# An antibody Fv against a Rhizobium MurR/RpiR family regulator

The target was a MurR/RpiR family transcriptional regulator from an unclassified Rhizobium, possibly a single domain of it.

Target sequence: MVRAQSRLCAPKDLEAFRQMIATRLLVFPDRSERVARLALDRPEAIAFGTLQSVARECAVANTTVFRAAQAAGFDGFADFRMMFIRHVRSRHKEK

Starting Fv: VH: EVQLVESGGGLVQPGGSLRLSCAASGFSLNTHSIHWVRQAPGKGLEWVASIITIVSKTYYADSVKGRFTISADTSKNTAYLQMNSLRAEDTAVYYCARLSLSIESWHYFDYWGQGTLVTVSS VL: DIQMTQSPSSLSASVGDRVTITCRASQSISRYLAWYQQKPGKAPKLLIYSASSLVSGVPSRFSGSRSGTDFTLTISSLQPEDFATYYCQQVYTVLRTFGQGTKVEIK

Here is the predicted structure of the unmutated complex.
């Protein structure tokens, strides 16, 4: 049985992020789920975006984007965004 | 093609042990979690155990905790269920299943194996 | 743990009948509910996810709905291939509990 009080570490990469969401280890309530869906559907939107541009695309408040980053285990949007920058960079080097 | 193939079922005496295998093809255990679900004859479905390989997490139903161990060998793309101290109530068809990673249907089991029968009887 | 109470446990119906199966969660699970179909000797098959979304290739006679913690699977016009056992499953938590099942039999 999983202990609900344990804080999960931030995912190391996009593969971990996707699997943690699918298994319900990471939970995004209500409108913050829109941010998670965008992030997995189009990682470039996070990597090359701002907090404001992401909020606009998801039709959510800026604070919702910030709280989505925190729900994912990051200190804020900048740290959250870095995971997507690394993902986009690694895909370009692959081909 | 995505496939899950269970094996290792059979007849075993109470108190005995058995190891089930779930061979995956068409996807990687590095990217998908594996879940064991069992069904006693004439009964409903019961979740048994889960392994989330990328974050090294395992979860067990209370009915099997301490007796069953789920593991995976990602180099062989195979998950295992080690079942110890078997009891008559563990008699069931054991299925392995994976979760969808599609944004629309994530959280739900999209592929299941054919099942392998475990019979615990004297 | 979240308990899923499914009713009825079985029902008899004729081809063409409208069939309704209900599943109740012991607490709020939002829309995190799936419906599976299982035929004898076969593994379960996902029919409906997120309470009401049909899996691609599933006939439109199947539908799902939610009212609070009550969830309903409806088959609008039962076909011969629909005689099976149906299970709901909550996916709100990592533990993913199932309902007890509803067996739909030929009248």
């Amino acid at each position: 049985m999983v202990r609900a009080q344990s804080r999960l570490c931030a995912p190391k990469d996009l593969e971990a992020f996707r699997q943690m969401i699918a298994t319900r280890l990471l939970v995004f309530p209500d409108r913050s789920e829109r941010v998670a869906r965008l992030a997995l559907d189009r990682p470039e939107a996070i990597a090359f975006g701002t907090l404001q541009s992401v909020a606009r695309e998801c039709a959510v408040a800026n604070t919702t984007v910030f709280r989505a980053a925190q729900a994912a285990g990051f200190d804020g949007f900048a740290d959250f965004r870095m995971m997507f920058i690394r993902h986009v960079r690694s895909r370009h080097k692959e081909k | 093609e995505v496939q899950l193939v269970e094996s290792g079922g059979g007849l075993v005496q109470p108190g005995g042990s058995l190891r089930l295998s779930c061979a995956a093809s068409g996807f990687s255990l590095n990217t998908h979690s594996i879940h064991w679900v069992r069904q006693a004859p004439g009964k409903g479905l019961e979740w048994v155990a889960s392994i989330i390989t990328i974050v090294s997490k395992t979860y067990y139903a209370d009915s099997v905790k301490g007796r069953f161990t789920i593991s995976a060998d990602t180099s062989k793309n195979t998950a295992y269920l080690q079942m110890n101290s078997l009891r008559a109530e563990d008699t069931a068809v054991y299925y392995c299943a994976r979760l969808s990673l599609s944004i629309e249907s994530w959280h739900y089991f999209d592929y299941w194996g054919q099942g392998t029968l475990v019979t615990v009887s004297s | 743990d979240i308990q899923m109470t499914q009713s009825p446990s079985s029902l008899s119906a004729s081809v063409g009948d409208r069939v309704t199966i209900t599943c109740r969660a012991s607490q709020s699970i939002s829309r995190y509910l799936a419906w599976y179909q299982q035929k004898p000797g076969k593994a379960p098959k996902l029919l409906i996810y997120s309470a009401s979304s049909l899996v691609s290739g599933v006939p439109s006679r199947f539908s799902g709905s939610r009212s609070g913690t009550d969830f309903t699977l409806t088959i609008s016009s039962l076909q011969p291939e629909d005689f099976a056992t149906y299970y709901c499953q909550q996916v709100y938590t990592v533990l993913r509990t199932f309902g007890q099942g509803t067996k739909v039999e030929i009248k």

The site comprised helical target residues Glu15, Ala16, Arg18 through Thr23, Glu33, Arg37, Leu40 and Asp41, plus loop residues Arg24 and Leu25. Antibody residues are marked heavy or light and numbered sequentially along each chain; unmarked residues are the target's. All structures and effects came from computed models and interface scores, not from experiment.

## Heavy CDR2 and the CDR3 loops

Step 1 introduced heavy p.Ile54Leu and p.Ile103Leu. The former isoleucine lay against Glu15, Ala16 and Gln19, the latter against Arg37, Leu40 and Asp41. Predicted binding was improved, and this became the parent sequence. Heavy Leu103 stopped packing on Arg37, while heavy His32, Thr53 and Leu54 gained hydrogen bonds to Gln19 and heavy Thr31 lost its own. Better anchoring of that glutamine may explain the gain.

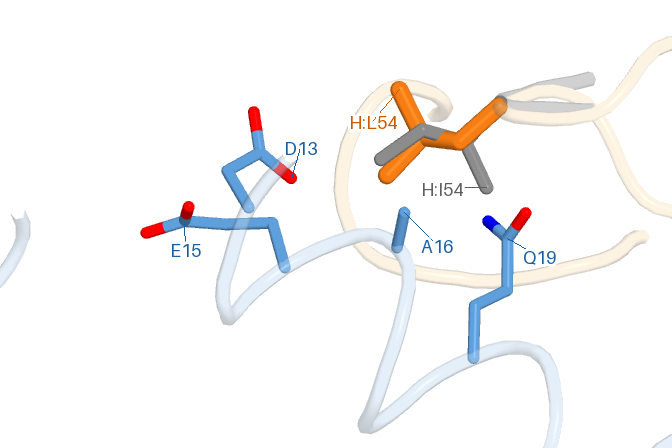
Heavy p.Ile54Leu near Glu15, Ala16 and Gln19, with the old side chain gray, the new orange and target residues blue. Here and below, any dashes link polar atoms that lie close in one sampled model; only those that persist from model to model count as bonds in the text.

Step 2 paired heavy p.His107Asp with light p.Tyr92Gln. The histidine had hydrogen-bonded to the Ile21 and Ala22 backbone and packed on Arg24, which the tyrosine's backbone bound. Predicted affinity fell sharply. Light Gln92 added a bond to Arg24, but heavy Asp107 only grazed the target, probably because a short carboxylate cannot donate to backbone carbonyls.

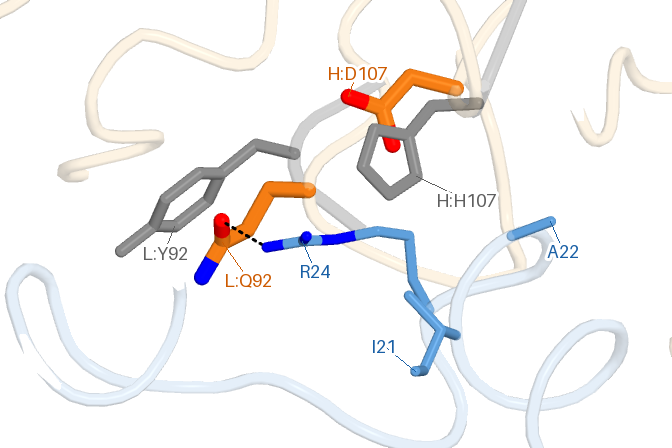
Heavy p.His107Asp and light p.Tyr92Gln beside Ile21, Ala22 and Arg24.

Step 3 combined heavy p.Leu29Asp, p.Thr53Ser and p.Leu103Met with light p.Tyr92Arg. The original residues respectively brushed Gln19, bonded to it, covered Leu40 and Asp41, and bound Arg24. Predicted binding was essentially unchanged, so the parent stayed. Heavy Ser53, heavy Met103 and light Arg92 retained backbone bonds, which may have cushioned the side-chain changes.

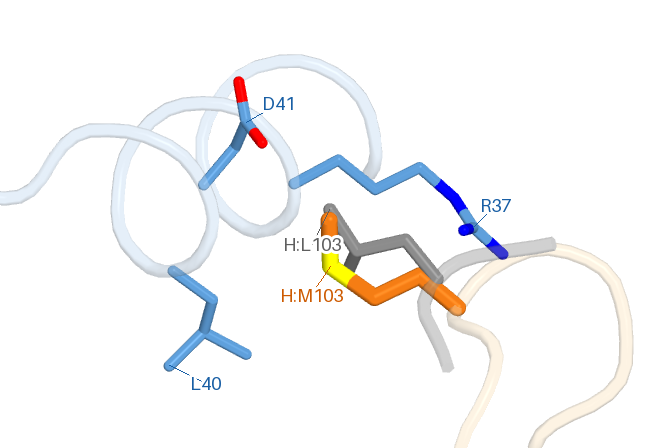
Heavy p.Leu103Met beside Arg37, Leu40 and Asp41.

In step 4, heavy p.Ile52Glu and p.Leu54Glu replaced residues that together covered Glu15, Ala16, Gln19, Thr23 and Leu25. The variant came out far behind in the prediction. It could not be placed reliably on the target; burying carboxylates, particularly near Glu15, was probably costly.

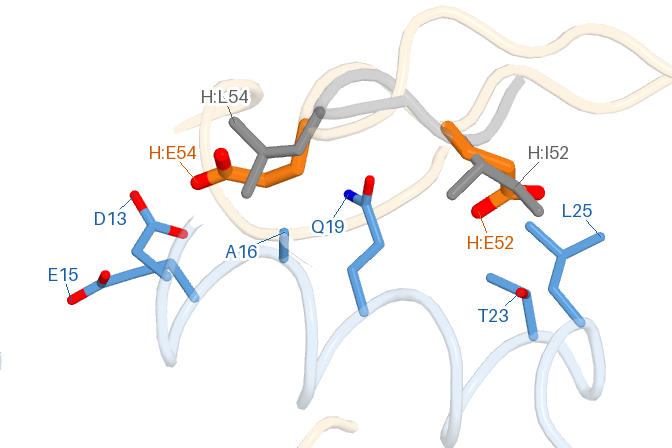
Heavy p.Ile52Glu and p.Leu54Glu near Glu15, Gln19, Thr23 and Leu25.

Step 5 made heavy p.Ser100Arg, at a serine grazing Ala22, and light p.Val94Thr, at a valine resting on Arg24. It was much inferior by the score. Both contacts persisted and offered no explanation.

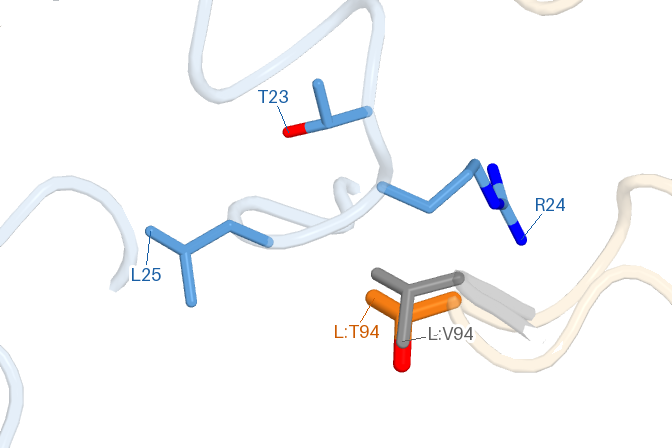
Light p.Val94Thr beside Thr23, Arg24 and Leu25.

Step 6 brought heavy p.Leu54Val and p.Trp106Ile. The leucine had touched Glu15, Ala16 and Gln19, and the tryptophan spanned Ile21, Ala22, Arg37 and Leu40. Predicted affinity rose, and both substitutions entered the parent sequence. Heavy Val54 left Glu15, heavy Ile106 packed only on Ala22, and heavy Thr31 took over the Gln19 bond from heavy His32. Smaller side chains may have seated more easily despite covering less surface.

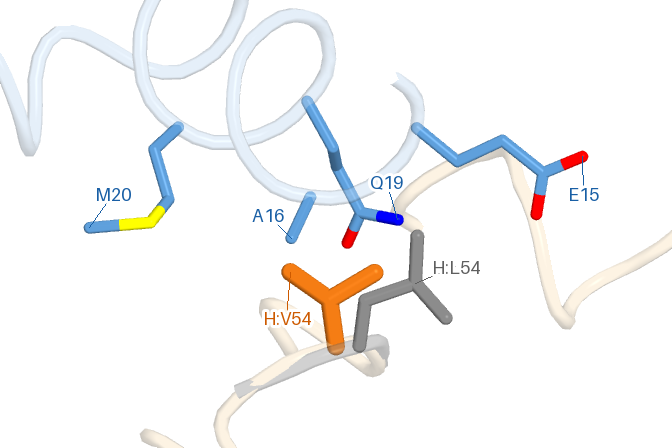
Heavy p.Leu54Val beside Glu15, Ala16, Gln19 and Met20.

## Heavy position 33 and the surrounding loops

Step 7 joined heavy p.Ser33Pro and p.Ser105Thr to light p.Arg31Ser and p.Val94Pro. Heavy Ser33 had packed on Gln19, heavy Ser105 had no lasting contact, light Arg31 formed a salt bridge with Glu33, and light Val94 met Arg24. Predicted binding was reduced. Heavy Pro33 reached Thr23, but the salt bridge vanished, as did the bonds from heavy Thr53 to Gln19. Either loss could have mattered.

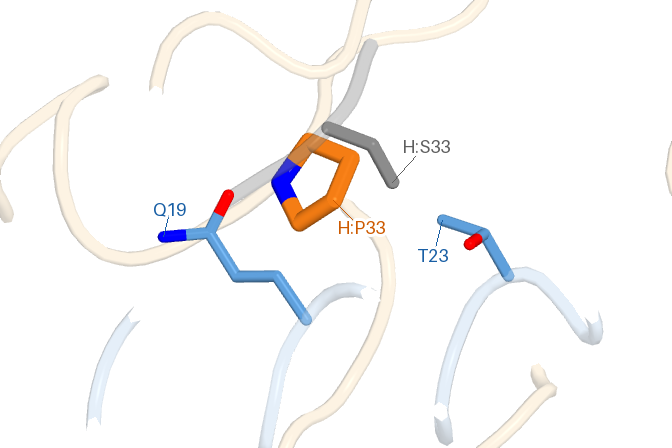
Heavy p.Ser33Pro beside Gln19 and Thr23.

Step 8 tested heavy p.Ser33Leu and p.His107Trp, at the serine on Gln19 and the histidine bonded to Ile21 and Ala22. Predicted affinity fell steeply. The tryptophan extended to Glu33 and Arg37 but dropped the Ala22 bond, while heavy Thr31 and Thr53 lost backbone bonds to Gln19. Added bulk apparently disturbed the polar contacts.

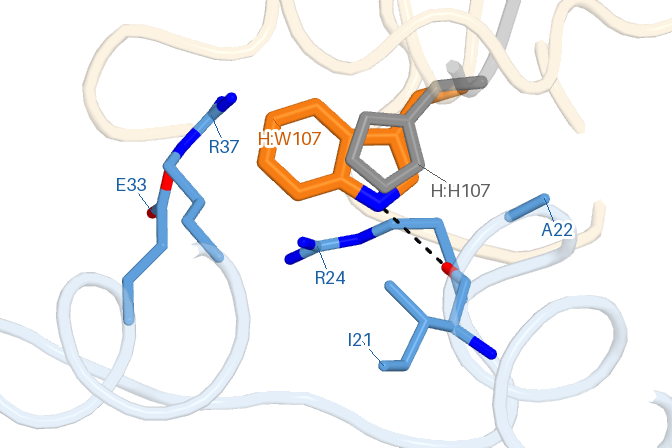
Heavy p.His107Trp among Ile21, Ala22, Arg24, Glu33 and Arg37.

Step 9 made heavy p.Ile52Val, where isoleucine covered Gln19, Thr23 and Leu25, and light p.Tyr92Ser, at the backbone bond to Arg24. The prediction showed a near tie, and the parent stood. The valine gave up only Leu25 and the serine kept the bond, suggesting the tyrosine ring contributed little.

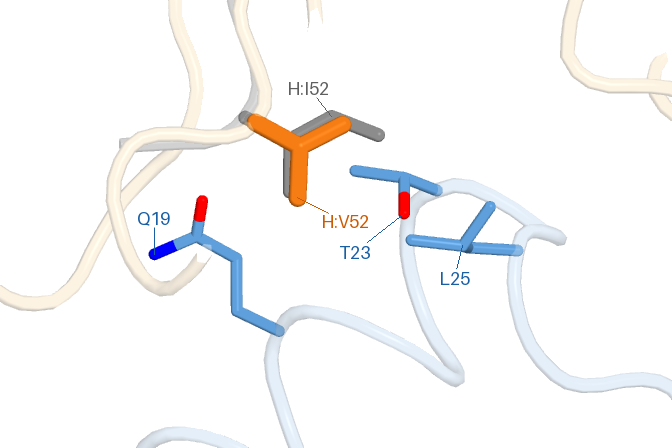
Heavy p.Ile52Val beside Gln19, Thr23 and Leu25.

Step 10 combined heavy p.Ser33Arg and p.Val54Leu with light p.Val91Asn and p.Thr93Leu. Both heavy residues had packed on Gln19, and both light residues skimmed Arg24. Predicted binding was greatly reduced. No trustworthy complex emerged. Since heavy Leu54 had been accommodated earlier, crowding by the arginine was a likelier, though unisolated, cause.

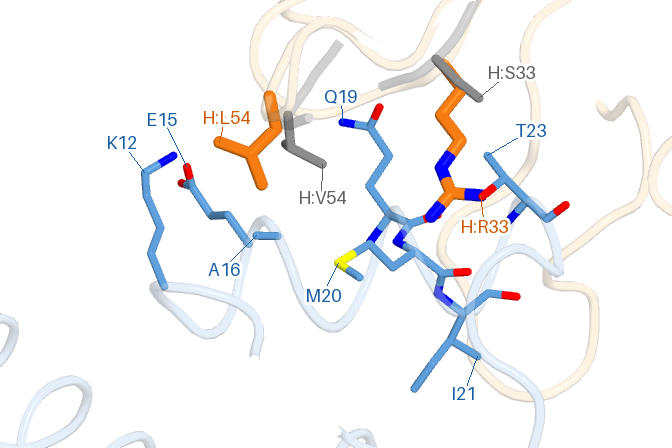
Heavy p.Val54Leu and p.Ser33Arg near Ala16, Gln19 and Thr23, with the variant laid onto the parent's pose.

In step 11, heavy p.Ser33Ile and p.Ile106Leu altered contacts with Gln19 and Ala22, respectively. The result was inferior by the score. Heavy Leu106 still met Ala22 and heavy Ile33 reached Thr23, but heavy Ile52 and Thr53 let go of Gln19, perhaps crowded away.

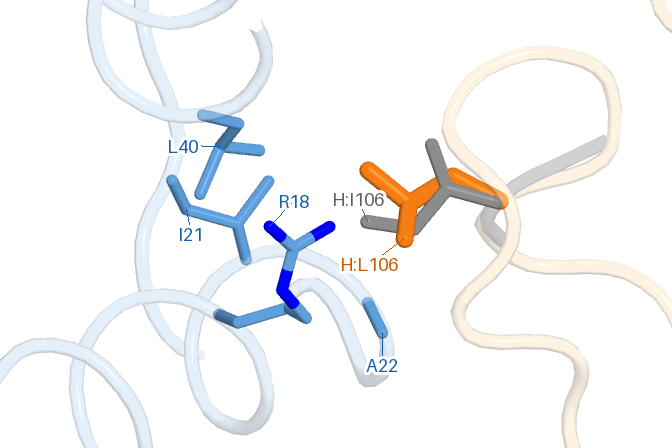
Heavy p.Ile106Leu near Arg18, Ile21, Ala22 and Leu40.

Step 12 paired heavy p.Ser33Pro with p.Ile106Leu, at the same contacts with Gln19 and Ala22. It came out behind in the prediction. Heavy Ile52 and Thr53 again released Gln19, and new contacts to it from heavy Asn30 and Leu101 apparently did not compensate.

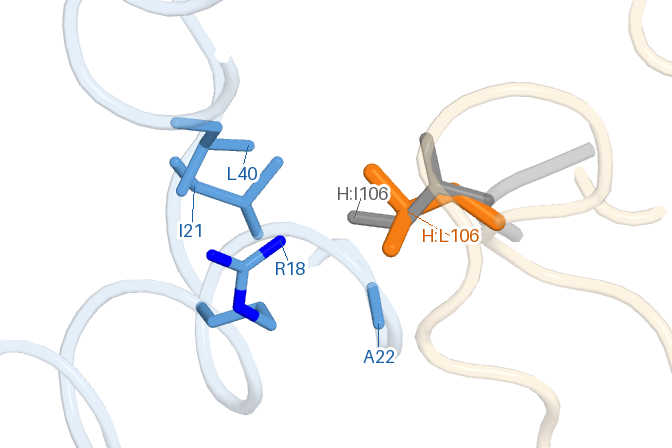
Heavy p.Ile106Leu shown with Arg18, Ile21, Ala22 and Leu40.

Step 13 combined heavy p.Ser33Pro, at the serine on Gln19, with p.Val54Ile, at the valine on Ala16 and Gln19. Predicted affinity fell. The isoleucine reached Glu15 but lacked the backbone bond to Gln19, and the heavy Thr53 bonds disappeared again. That recurrence with different partners implicated replacement of heavy Ser33.

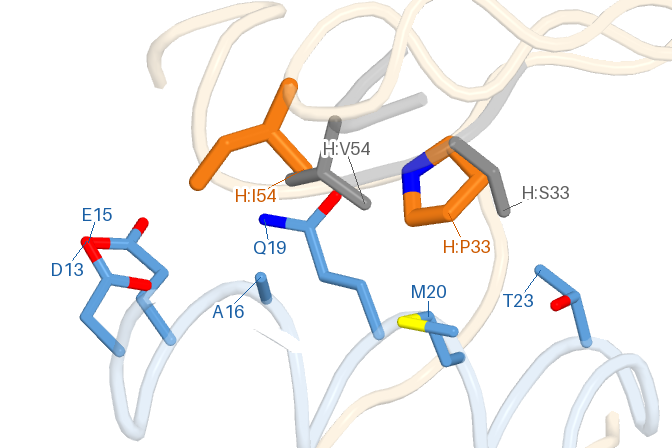
Heavy p.Val54Ile and p.Ser33Pro near Glu15, Ala16, Gln19 and Thr23.

## Around Ala22 and Arg24

Step 14 introduced heavy p.His107Arg and light p.Tyr32Gln. The histidine had bound the Ile21 and Ala22 backbone; the tyrosine packed on Arg24 and hydrogen-bonded to it and Glu33. This pair was far inferior by the score. All those hydrogen bonds were lost, and heavy Arg107 placed a positive charge beside Arg24, probably adding repulsion.

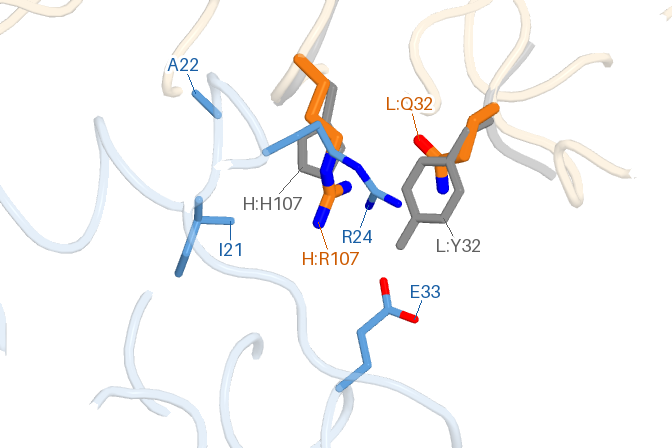
Heavy p.His107Arg and light p.Tyr32Gln beside Ile21, Ala22, Arg24 and Glu33.

Step 15 made heavy p.Tyr59Leu and p.Ile106His with light p.Tyr32Ile and p.Val94Tyr. The heavy residues had grazed Leu25 and packed on Ala22, respectively, and both light residues lay against Arg24. Predicted binding was reduced. Heavy Leu59 settled on Leu25, but both new light residues made only glancing contact, and heavy Thr53 lost Gln19. A looser hold on Arg24 and Gln19 probably outweighed the added packing.

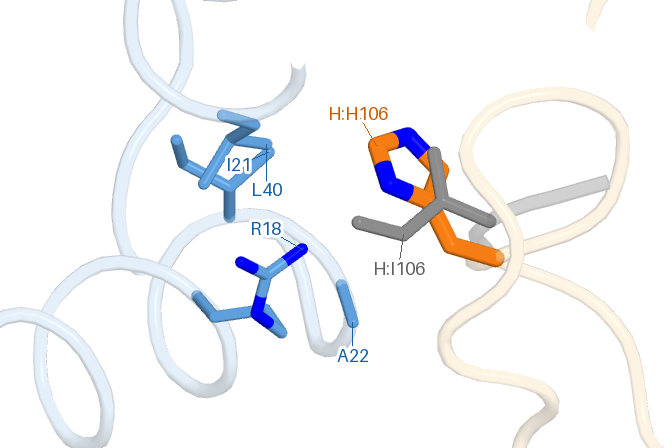
Heavy p.Ile106His near Arg18, Ile21, Ala22 and Leu40.

## Heavy CDR1, heavy CDR2 and light CDR3

Step 16 combined heavy p.Asn30Leu, p.Thr31Ser and p.His32Asn with light p.Val94Pro. The asparagine and histidine had brushed Gln19, the threonine bonded to it and touched Glu15, and the valine rested on Arg24. The variant came out ahead in the prediction and became the parent sequence. The backbones of heavy Leu30 and Ser31 now bound Gln19 and Arg18, respectively, and light Pro94 stayed on Arg24. A better-seated heavy CDR1 may have outweighed the loss of Thr23 contacts by light Arg96.

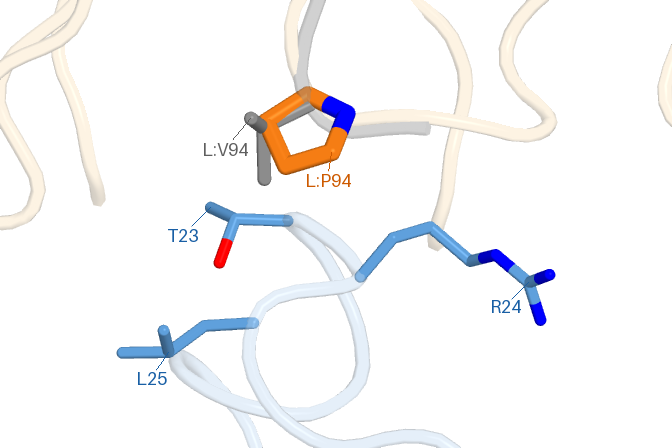
Light p.Val94Pro beside Thr23, Arg24 and Leu25.

Step 17 tried heavy p.Val55Ile, at a valine skimming Met20 and Leu25, and light p.Tyr92His, at the backbone bond to Arg24. Predicted affinity held about level, leaving the parent in place. The isoleucine packed on Met20 and the histidine added a bond to Arg24, but these contacts seemingly contributed little.

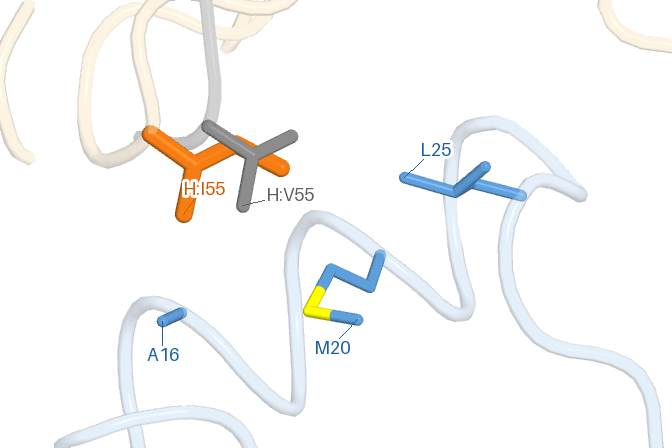
Heavy p.Val55Ile near Ala16, Met20 and Leu25.

## The whole interface

The best design, from step 16, had a confidently modelled interface and was far superior to the start by the score. It carried heavy p.Asn30Leu, p.Thr31Ser, p.His32Asn, p.Ile54Val, p.Ile103Leu and p.Trp106Ile, and light p.Val94Pro.

Final Fv: VH: EVQLVESGGGLVQPGGSLRLSCAASGFSLLSNSIHWVRQAPGKGLEWVASIITVVSKTYYADSVKGRFTISADTSKNTAYLQMNSLRAEDTAVYYCARLSLSLESIHYFDYWGQGTLVTVSS VL: DIQMTQSPSSLSASVGDRVTITCRASQSISRYLAWYQQKPGKAPKLLIYSASSLVSGVPSRFSGSRSGTDFTLTISSLQPEDFATYYCQQVYTPLRTFGQGTKVEIK

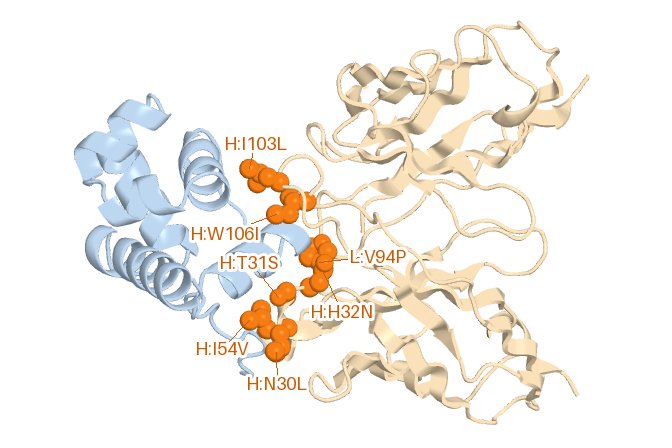
The final complex, with the target pale blue, the binder pale orange and side chains differing from the start as orange spheres.

Because substitutions always came in groups, individual preferences remained inferences. The predictions favored surrounding Gln19 with hydrogen bonds from heavy positions 30 and 53, a small serine at heavy 33, and aliphatic side chains at heavy 52 and 54. They favored heavy His107 against the Ile21 and Ala22 backbone, compact isoleucine at heavy 106, and heavy Leu103 over Leu40 and Asp41. Arg24 was best served by light Tyr32, valine or proline at light 94, and the backbone of light 92, where varied side chains were tolerated.

The predictions argued against enlarging heavy Ser33, replacing heavy His107 or light Tyr32, placing glutamates at heavy 52 and 54, and pairing heavy Arg100 with light Thr94. Preserving the hydrogen bonds around Gln19 and Ala22 appeared to matter more than covering extra surface.